Changes to an antibody Fv against a DUF5069 domain-containing protein

The target was a DUF5069 domain-containing protein from a Verrucomicrobiota bacterium.

Target sequence: MSNEKVLALAPNLTRCAPRSVRSPLGPYGAIAARALDKCRAEIAGCAGPYHYNCPLDRAFFNFTKIDAAEFKTFVATGANDQEVADWAANKSRVRDARLILLWNLRFRFHPINLILEFDDWLHVRRNGRKARDRAERQI

Starting heavy chain (HC) and light chain (LC), each numbered sequentially: VH: EVQLVESGGGLVQPGGSLRLSCAASGYTFSSILTHWVRQAPGKGLEWVGYNTEFFGDQNYNEKFKGRFTISSDKSKNTAYLQMNSLRAEDTAVYYCSRQKYDSMYLYWGQGTLVTVSS VL: DIQMTQSPSSLSASVGDRVTITCRASQAIVNYLAWYQQKPGKAPKLLIYSASYLDTGVPSRFSGSGSGTDFTLTISSLQPEDFATYYCQEDYDGRLTFGQGTKVEIK

Structure prediction before any mutation:
């Protein structure tokens, strides 16, 4: 039941990229949505080259004081984006909207975004081509 | 691919200080978190600490707190381990290990030997 | 801090043997565990990350399993180049702990 929900929500990261660092999830304007994509893909067995609970994801988990293993446990129930956002906001030890906004701005302008966007683009270009080639051969 | 080269090892007297360097080459150096790990002769691997470049986080093995400091110079793509109040038991090969912010594993340098003796 | 207990501390084996090395964490660490191989005079080399994923170029005779507290590295058919010391390492929250190592020696 919950496995089917996670499978329906999980992106196939062997073929596509997770949401960008700048994608929002609830009040969190950075990192969290990308971490959620990787978390779901890891649970679903389709994480490709992407790593959940990497140092980037820990910037979010350290800011909120959310345990990455507990986050994964909740995501594994099949929770949707809004349910995860609400759960994270409730679990977070940082509730001040001004601190969250400053945290969001810090990571939205971080140089890592350019590096990850390039890596994501390259991954999609390489693996989108392989998927198309495979489909053409099935004729 | 990231290449890591440690330098600055050598012989130092007890109570002395030494600064190790870890130079990285490759196209992703600004996205790297640095760990230092040491290995005494014939012994296992021991984590010293880490420092992040932009997140302001650093942590040390309590064994070394107050004596060892990890820092970096972005313009040189170099991380440093400052070691103070050195003791004989600090004799080890010191590795820098770098982790890309989006990965779960370490790249290792070849290590530099620090010998602390009279 | 998390403690990692690795066993055995050493073993002797022949080429072709199946070798199993275990690592136990003092608390649950999900699958946030890596295995490294180290040959004398060399730096450690990554074999397996996230408990079970082989790094690029690692031979398929290496495999990893486990989650929670108990983890296993297996070499299905030991080769001459596999005689080395193996370390597990946890990365639950960025504070790393290594197992004490397992030396695999030729019999």
């Amino acid at each position: 039941m919950s496995n089917e929900k996670v499978l329906a929500l999980a992106p196939n990261l062997t073929r596509c990229a997770p949401r960008s660092v700048r994608s929002p999830l609830g009040p969190y304007g950075a990192i969290a949505a990308r971490a959620l994509d990787k978390c779901r893909a890891e649970i679903a067995g389709c994480a490709g080259p992407y790593h959940y609970n990497c140092p980037l994801d820990r910037a979010f988990f350290n800011f909120t004081k959310i345990d990455a293993a507990e986050f994964k446990t909740f995501v594994a129930t099949g929770a949707n984006d809004q349910e995860v956002a609400d759960w994270a906001a409730n679990k977070s030890r940082v509730r001040d909207a001004r601190l969250i906004l400053l945290w969001n701005l810090r990571f939205r302008f971080h140089p890592i975004n350019l590096i990850l966007e390039f890596d994501d683009w390259l991954h999609v270009r390489r693996n989108g081509r392989k998927a198309r080639d495979r489909a053409e051969r099935q004729i | 691919e990231v290449q890591l080269v440690e330098s600055g090892g050598g012989l130092v007297q007890p109570g002395g200080s030494l600064r190790l360097s870890c130079a990285a080459s490759g196209y992703t150096f600004s996205s790297i978190l640095t760990h230092w790990v040491r290995q005494a002769p014939g012994k296992g691997l021991e984590w010293v600490g880490y420092n992040t470049e932009f997140f302001g986080d650093q942590n040390y093995n309590e064994k070394f707190k107050g004596r060892f400091t990890i820092s970096s110079d972005k313009s040189k793509n170099t991380a440093y381990l400052q070691m103070n109040s050195l003791r004989a038991e600090d004799t080890a090969v010191y590795y820098c290990s770098r982790q890309k912010y989006d990965s779960m594993y370490l790249y290792w340098g070849q290590g530099t030997l620090v010998t602390v003796s009279s | 801090d998390i403690q990692m207990t690795q066993s055995p501390s050493s073993l002797s084996a022949s080429v072709g043997d199946r070798v199993t090395i275990t690592c136990r964490a003092s608390q649950a660490i999900v699958n946030y565990l890596a295995w490294y191989q180290q040959k004398p005079g060399k730096a450690p080399k990554l074999l397996i990350y996230s408990a079970s994923y082989l790094d690029t170029g690692v031979p398929s005779r290496f495999s990893g399993s486990g989650s929670g507290t108990d983890f296993t590295l297996t070499i299905s058919s030991l080769q001459p180049e596999d005689f080395a010391t193996y370390y597990c390492q946890e990365d639950y929250d960025g504070r790393l702990t290594f197992g004490q190592g397992t030396k695999v020696e030729i019999k």

Every structure and effect reported here was predicted by a model, not measured.

The first variant combined HC S31R and F55Q. HC S31 grazed target I112 and I115, and HC F55 lay against target A59 and F107. With these changes, the binder was predicted to bind equally well, so the starting design remained the running best. The arginine only brushed target I112. The glutamine kept target A59 but lost F107, suggesting that this aromatic contact was dispensable.

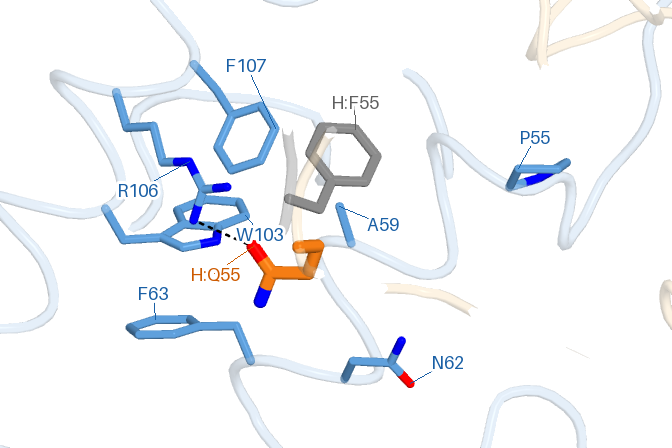
HC F55Q near target A59 and F107, with the old side chain gray, the new one orange and target residues blue. Each close-up shows one of several predicted models, with close polar atoms joined by dashes; the discussion ignores those that don't recur across predictions.

HC D102P came with LC Y32N and D91N. HC D102 touched target L116 near D119, LC Y32 grazed target Y52, and LC D91 formed a salt bridge with target R58. The complex was expected to form far less readily. In a shifted pose, the proline met target Y50, LC N32 hydrogen-bonded to target H51, and the bridge vanished. No single change could be blamed.

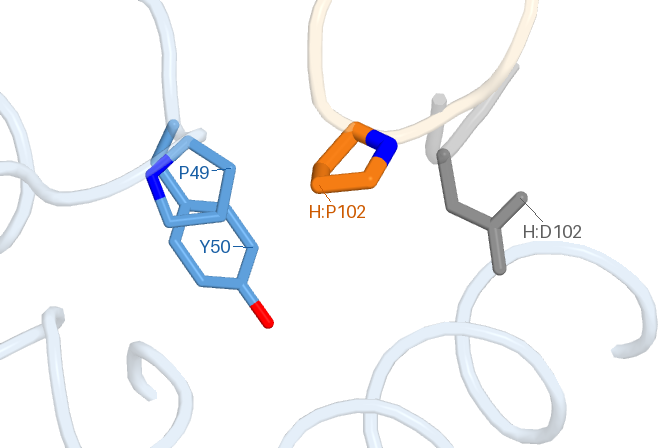
HC D102P near target P49 and Y50, with the old binder overlaid on the new pose.

HC F55G removed the ring resting on target A59 and F107, while LC Y49I altered a framework residue without a stable contact. Predicted binding was preserved, and neither change was kept. The glycine barely reached target N62, but the isoleucine met target P49, possibly offsetting the lost packing.

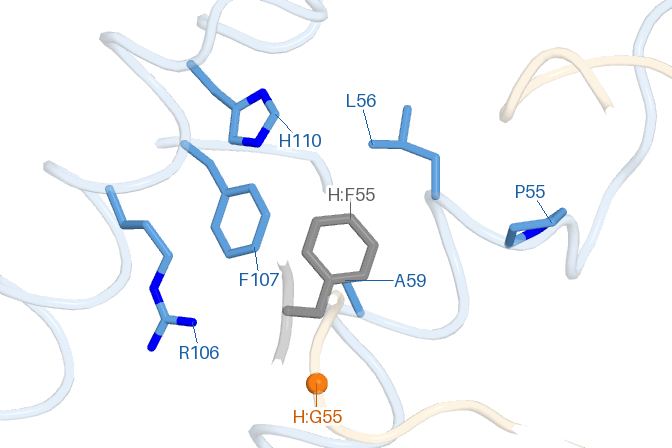
HC F55G near target A59 and F107.

Next came HC G56N, D102N and M104Q. The glycine had no lasting contact, the aspartate touched target L116, and the methionine lay on target H51. Per the model, these changes probably lowered affinity. HC N102 made a backbone hydrogen bond with target H51, and HC Q104 bonded to the backbone of target Y50. Those gains did not explain the decline, though losing the negative charge might have.

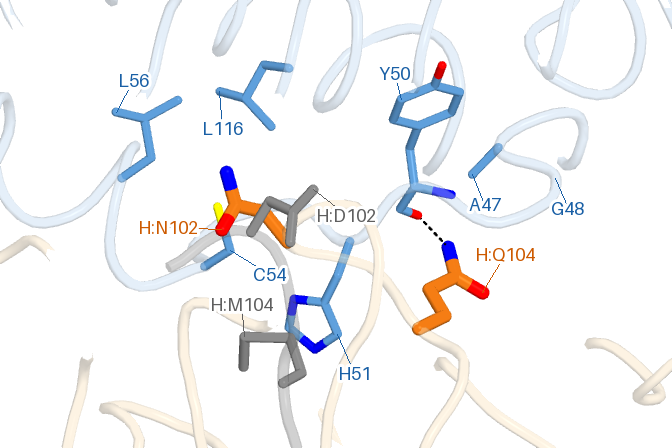
HC D102N and M104Q near target Y50, H51 and C54.

HC T28D and S103I were joined by LC D91N. The threonine had no regular partner, the serine skimmed target P55, and LC D91 paired with target R58. Set against the running best, this variant was an equivalent binder in the model and was not adopted. The isoleucine packed against target P49 and Y50, and LC N91 engaged target H51. The salt bridge thus seemed dispensable or compensated for.

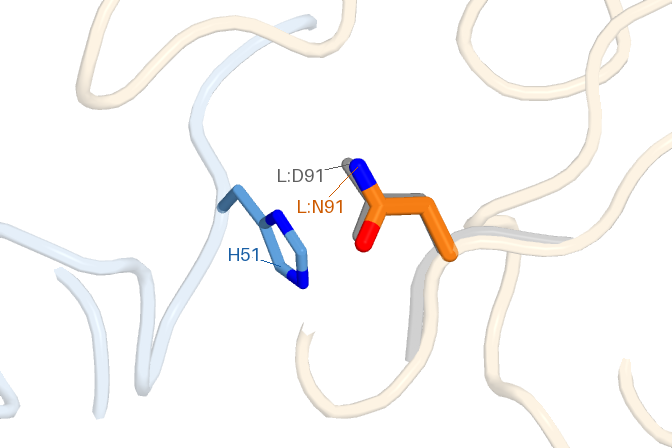
LC D91N near target H51, with the old binder overlaid on the new pose.

HC F54Y and F55E were tried with LC Y32I. HC F54 contacted target R106 and H110, HC F55 covered target A59 and F107, and LC Y32 grazed target Y52. The binder was predicted to bind far worse. The pose moved, placing HC Y54 on target P111 and I115, while HC E55 hydrogen-bonded to target H110. A carboxylate may have suited the old nonpolar patch poorly, although it was not tested alone.

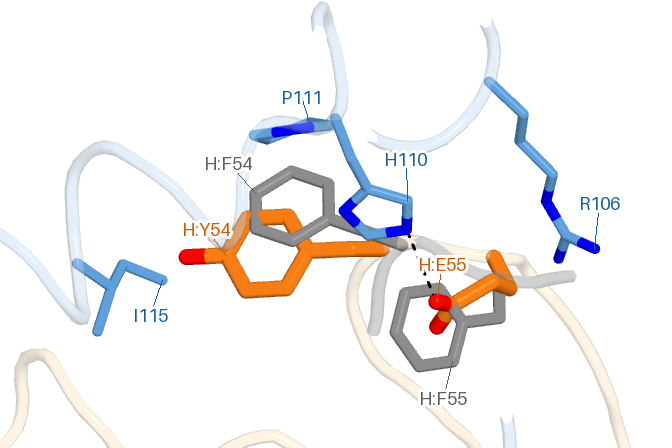
HC F54Y and F55E near target H110, P111 and I115, with the old binder overlaid on the new pose.

HC G56A, D102G and Y105H followed. Of the old residues, only the aspartate had a consistent contact, with target L116. Predicted binding was severely impaired. The model could not place the binder reliably, so there were no contacts to interpret. Glycine might have made CDR-H3 too flexible.

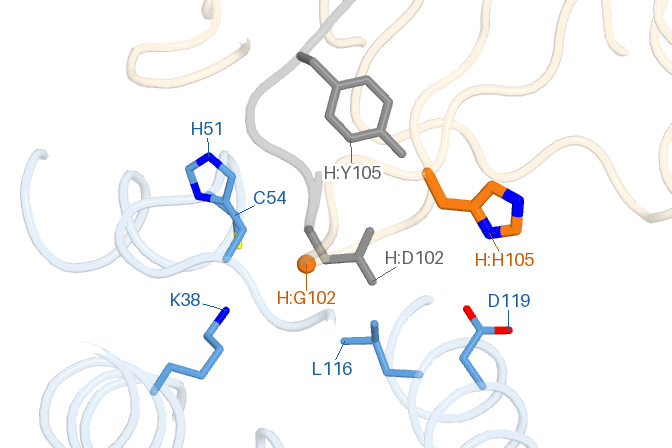
HC D102G and Y105H, shown with target K38, L116 and D119.

HC Y101R accompanied LC Y32V and G94Q. HC Y101 lay against target P55 and I112 and shared a backbone hydrogen bond with L56, while the LC residues brushed target Y52 and R58. Per the model, affinity probably fell sharply. No dependable pose emerged, but a charged arginine was plausibly a poor match for that hydrophobic surface.

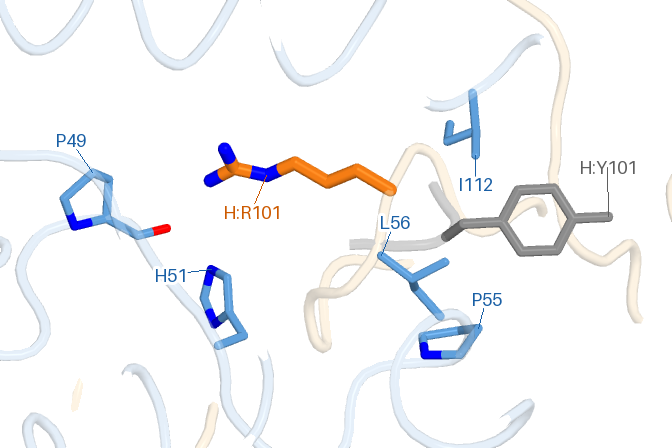
HC Y101R, overlaid on the earlier pose, near target P55, L56 and I112.

HC Y101P and Y105R replaced the tyrosine on target P55, L56 and I112 and another with no stable contact. This variant was a stronger predicted binder and became the running best, carrying both changes forward. The proline kept the backbone bond to target L56 and packed against I112 and L116, while the arginine found no partner. Nearby, HC D102 gained packing on target Y50. Proline may have stiffened the loop in a useful shape, though its effect was not isolated.

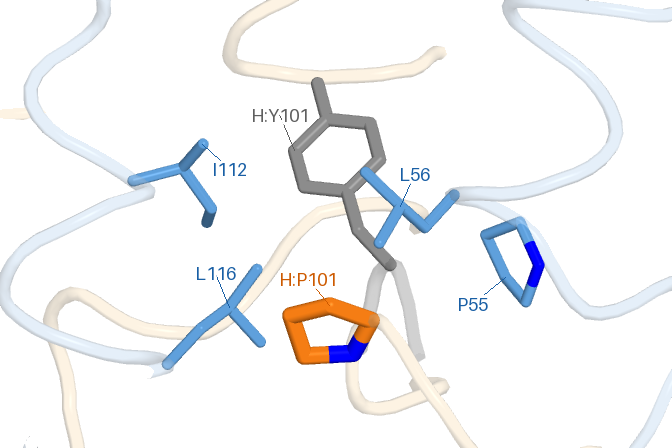
HC Y101P near target L56, I112 and L116.

HC Y27D, P101S and D102Y were made on this new background. HC Y27 lacked a steady partner, HC P101 sat on target I112 and L116, and HC D102 now formed salt bridges with target R34 and K38. The binder was expected to bind much worse. Backbone bonds to target L56 and H51 survived, but the proline's packing and both bridges disappeared, suggesting that backbone pairing alone was insufficient.

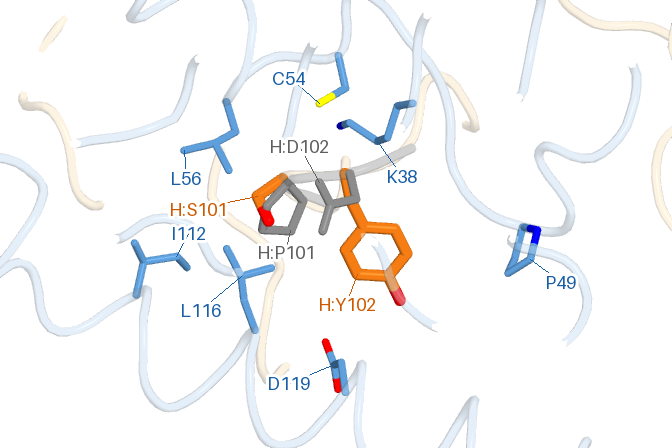
HC P101S and D102Y near target K38, L56 and D119.

HC F55Y came with LC N31Y and Y53F. HC F55 contacted target A59, R106, F107 and H110, LC N31 skimmed target E42 and K72, and LC Y53 had no firm contact. The complex was predicted to form less readily. HC Y55 lost target H110, while LC Y31 settled against target K72. These modest differences did not clearly explain the result.

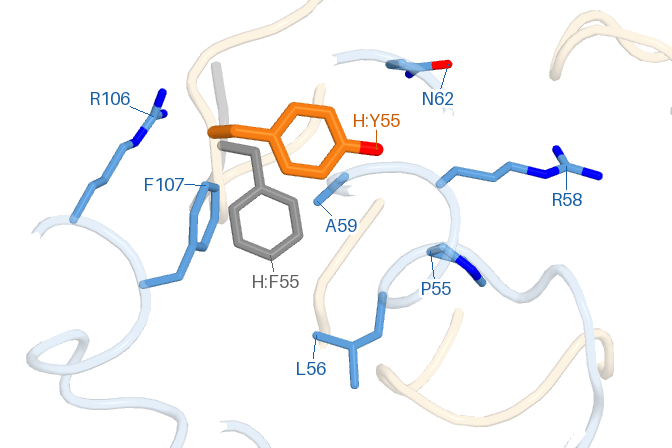
HC F55Y near target A59, R106 and F107.

HC L33R, F54E and S103L were tried together. The leucine touched target P55, the phenylalanine covered target H110, I112 and I115, and the serine grazed target H51, C54 and P55. Predicted binding was improved, and all three changes entered the running best. In a shifted pose, HC E54 formed a salt bridge with target R106 and a hydrogen bond with H110. HC L103 packed against target P49, Y50 and D119. HC R33 stayed on target P55 near the like-charged R58, which gained a bridge to HC D57. Charge pairing and fuller packing probably outweighed that repulsion, though the credit could not be divided.

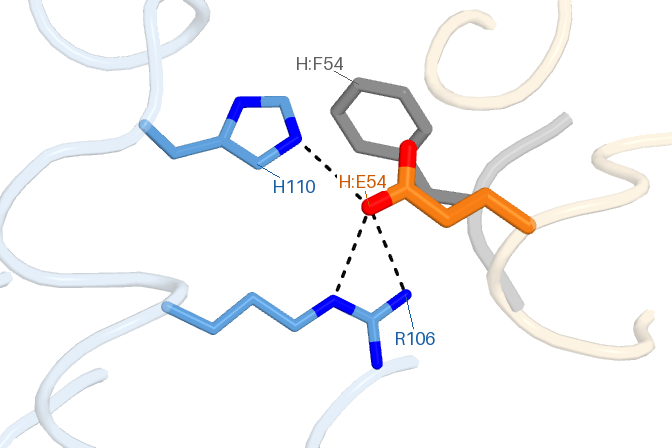
HC F54E near target R106 and H110, with the old binder overlaid on the new pose.

LC S50D and L54F changed a serine hydrogen-bonded to the backbone of target P49 and a leucine barely reaching target R126. Per the model, they probably lowered affinity greatly. The aspartate sat near target E42, the pose shifted, and HC E54 lost its salt bridge. Repulsion between LC D50 and target E42 may have displaced the binder.

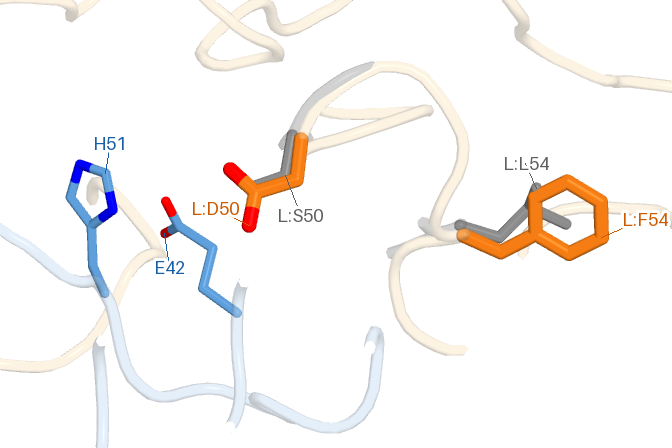
LC S50D and L54F with target E42 and H51, the old binder overlaid on the new pose.

HC D102E was paired with LC G94S. The aspartate bridged target R34 and K38 and bonded to the H51 backbone, while the glycine brushed target R58. Against the running best, this was a weaker predicted binder. The glutamate kept both bridges but lost the backbone bond and approached target D57 and D120; the serine made only glancing contacts. The longer acid apparently fitted less well.

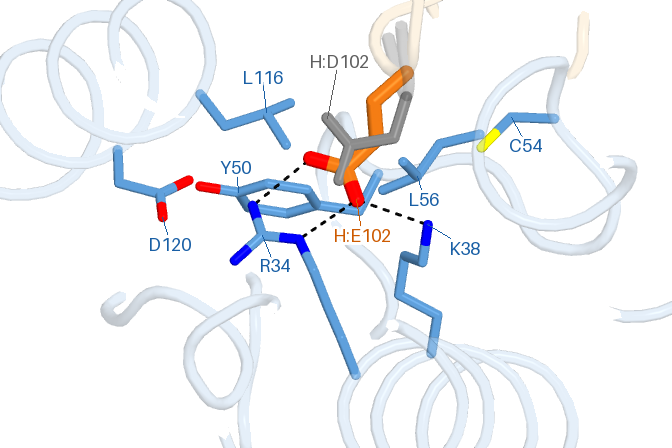
HC D102E near target R34, K38 and D120.

HC R33N and P101D came with LC Y53V. The arginine touched target P55, the proline target L56, I112, I115 and L116, and the tyrosine target G48 and P49. The binder was predicted to bind far worse. The asparagine kept target P55, but the valine barely reached P49. HC D101 lost the proline's backbone bond and hydrophobic contacts and lay beside target D119. Lost packing and repulsion probably both contributed.

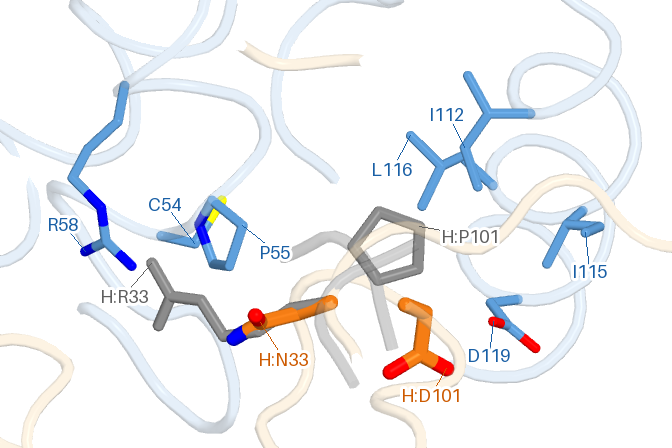
HC R33N and P101D near target P55, I112 and D119.

HC Y50H and LC Y92I replaced one tyrosine hydrogen-bonded to target R58 and another grazing target H51. The complex was expected to form as readily, and the running best stood. The isoleucine still only grazed target H51. The histidine lost the bond, but HC R33 no longer sat near target R58, perhaps balancing the loss.

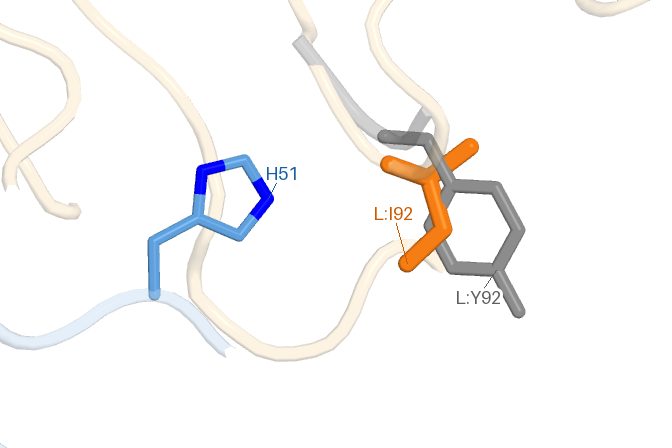
LC Y92I near target H51.

The overall best carried HC L33R, F54E, Y101P, S103L and Y105R. It was predicted to bind far better than the start, with a confidently modelled interface.

Final sequences: VH: EVQLVESGGGLVQPGGSLRLSCAASGYTFSSIRTHWVRQAPGKGLEWVGYNTEEFGDQNYNEKFKGRFTISSDKSKNTAYLQMNSLRAEDTAVYYCSRQKPDLMRLYWGQGTLVTVSS VL: DIQMTQSPSSLSASVGDRVTITCRASQAIVNYLAWYQQKPGKAPKLLIYSASYLDTGVPSRFSGSGSGTDFTLTISSLQPEDFATYYCQEDYDGRLTFGQGTKVEIK

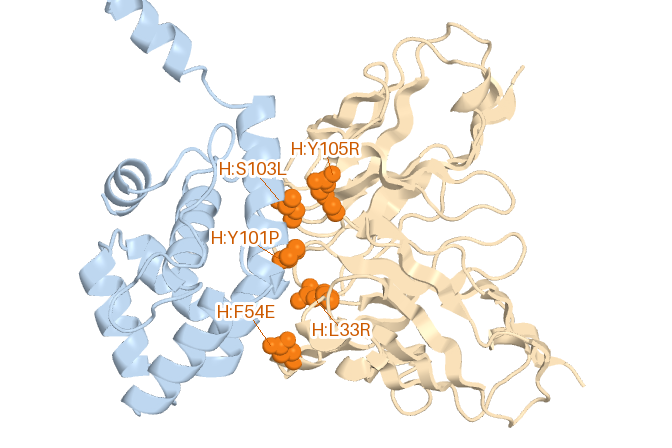
The final complex, with the target pale blue, the binder pale orange and changed side chains as orange spheres.

The predictions favored an interface centered on CDR-H3: proline at HC 101 against target I112, I115 and L116, aspartate at HC 102 pairing with target R34 and K38, and a hydrophobic side chain at HC 103 over target P49 and Y50. Backbone bonds to target L56 and H51 held this loop. Around it, they favored glutamate at HC 54 facing target R106 and a small, neutral hydrogen-bond donor at LC 50. The ring at HC 55 and the charge at LC 91 appeared less essential in the starting design.

Because changes always came in groups, these preferences remained inferences. The predictions disfavored variants with a charge at HC 101, an acid at HC 55 or LC 50, or any tested replacement of LC Y32 or HC D102, even the conservative HC D102E.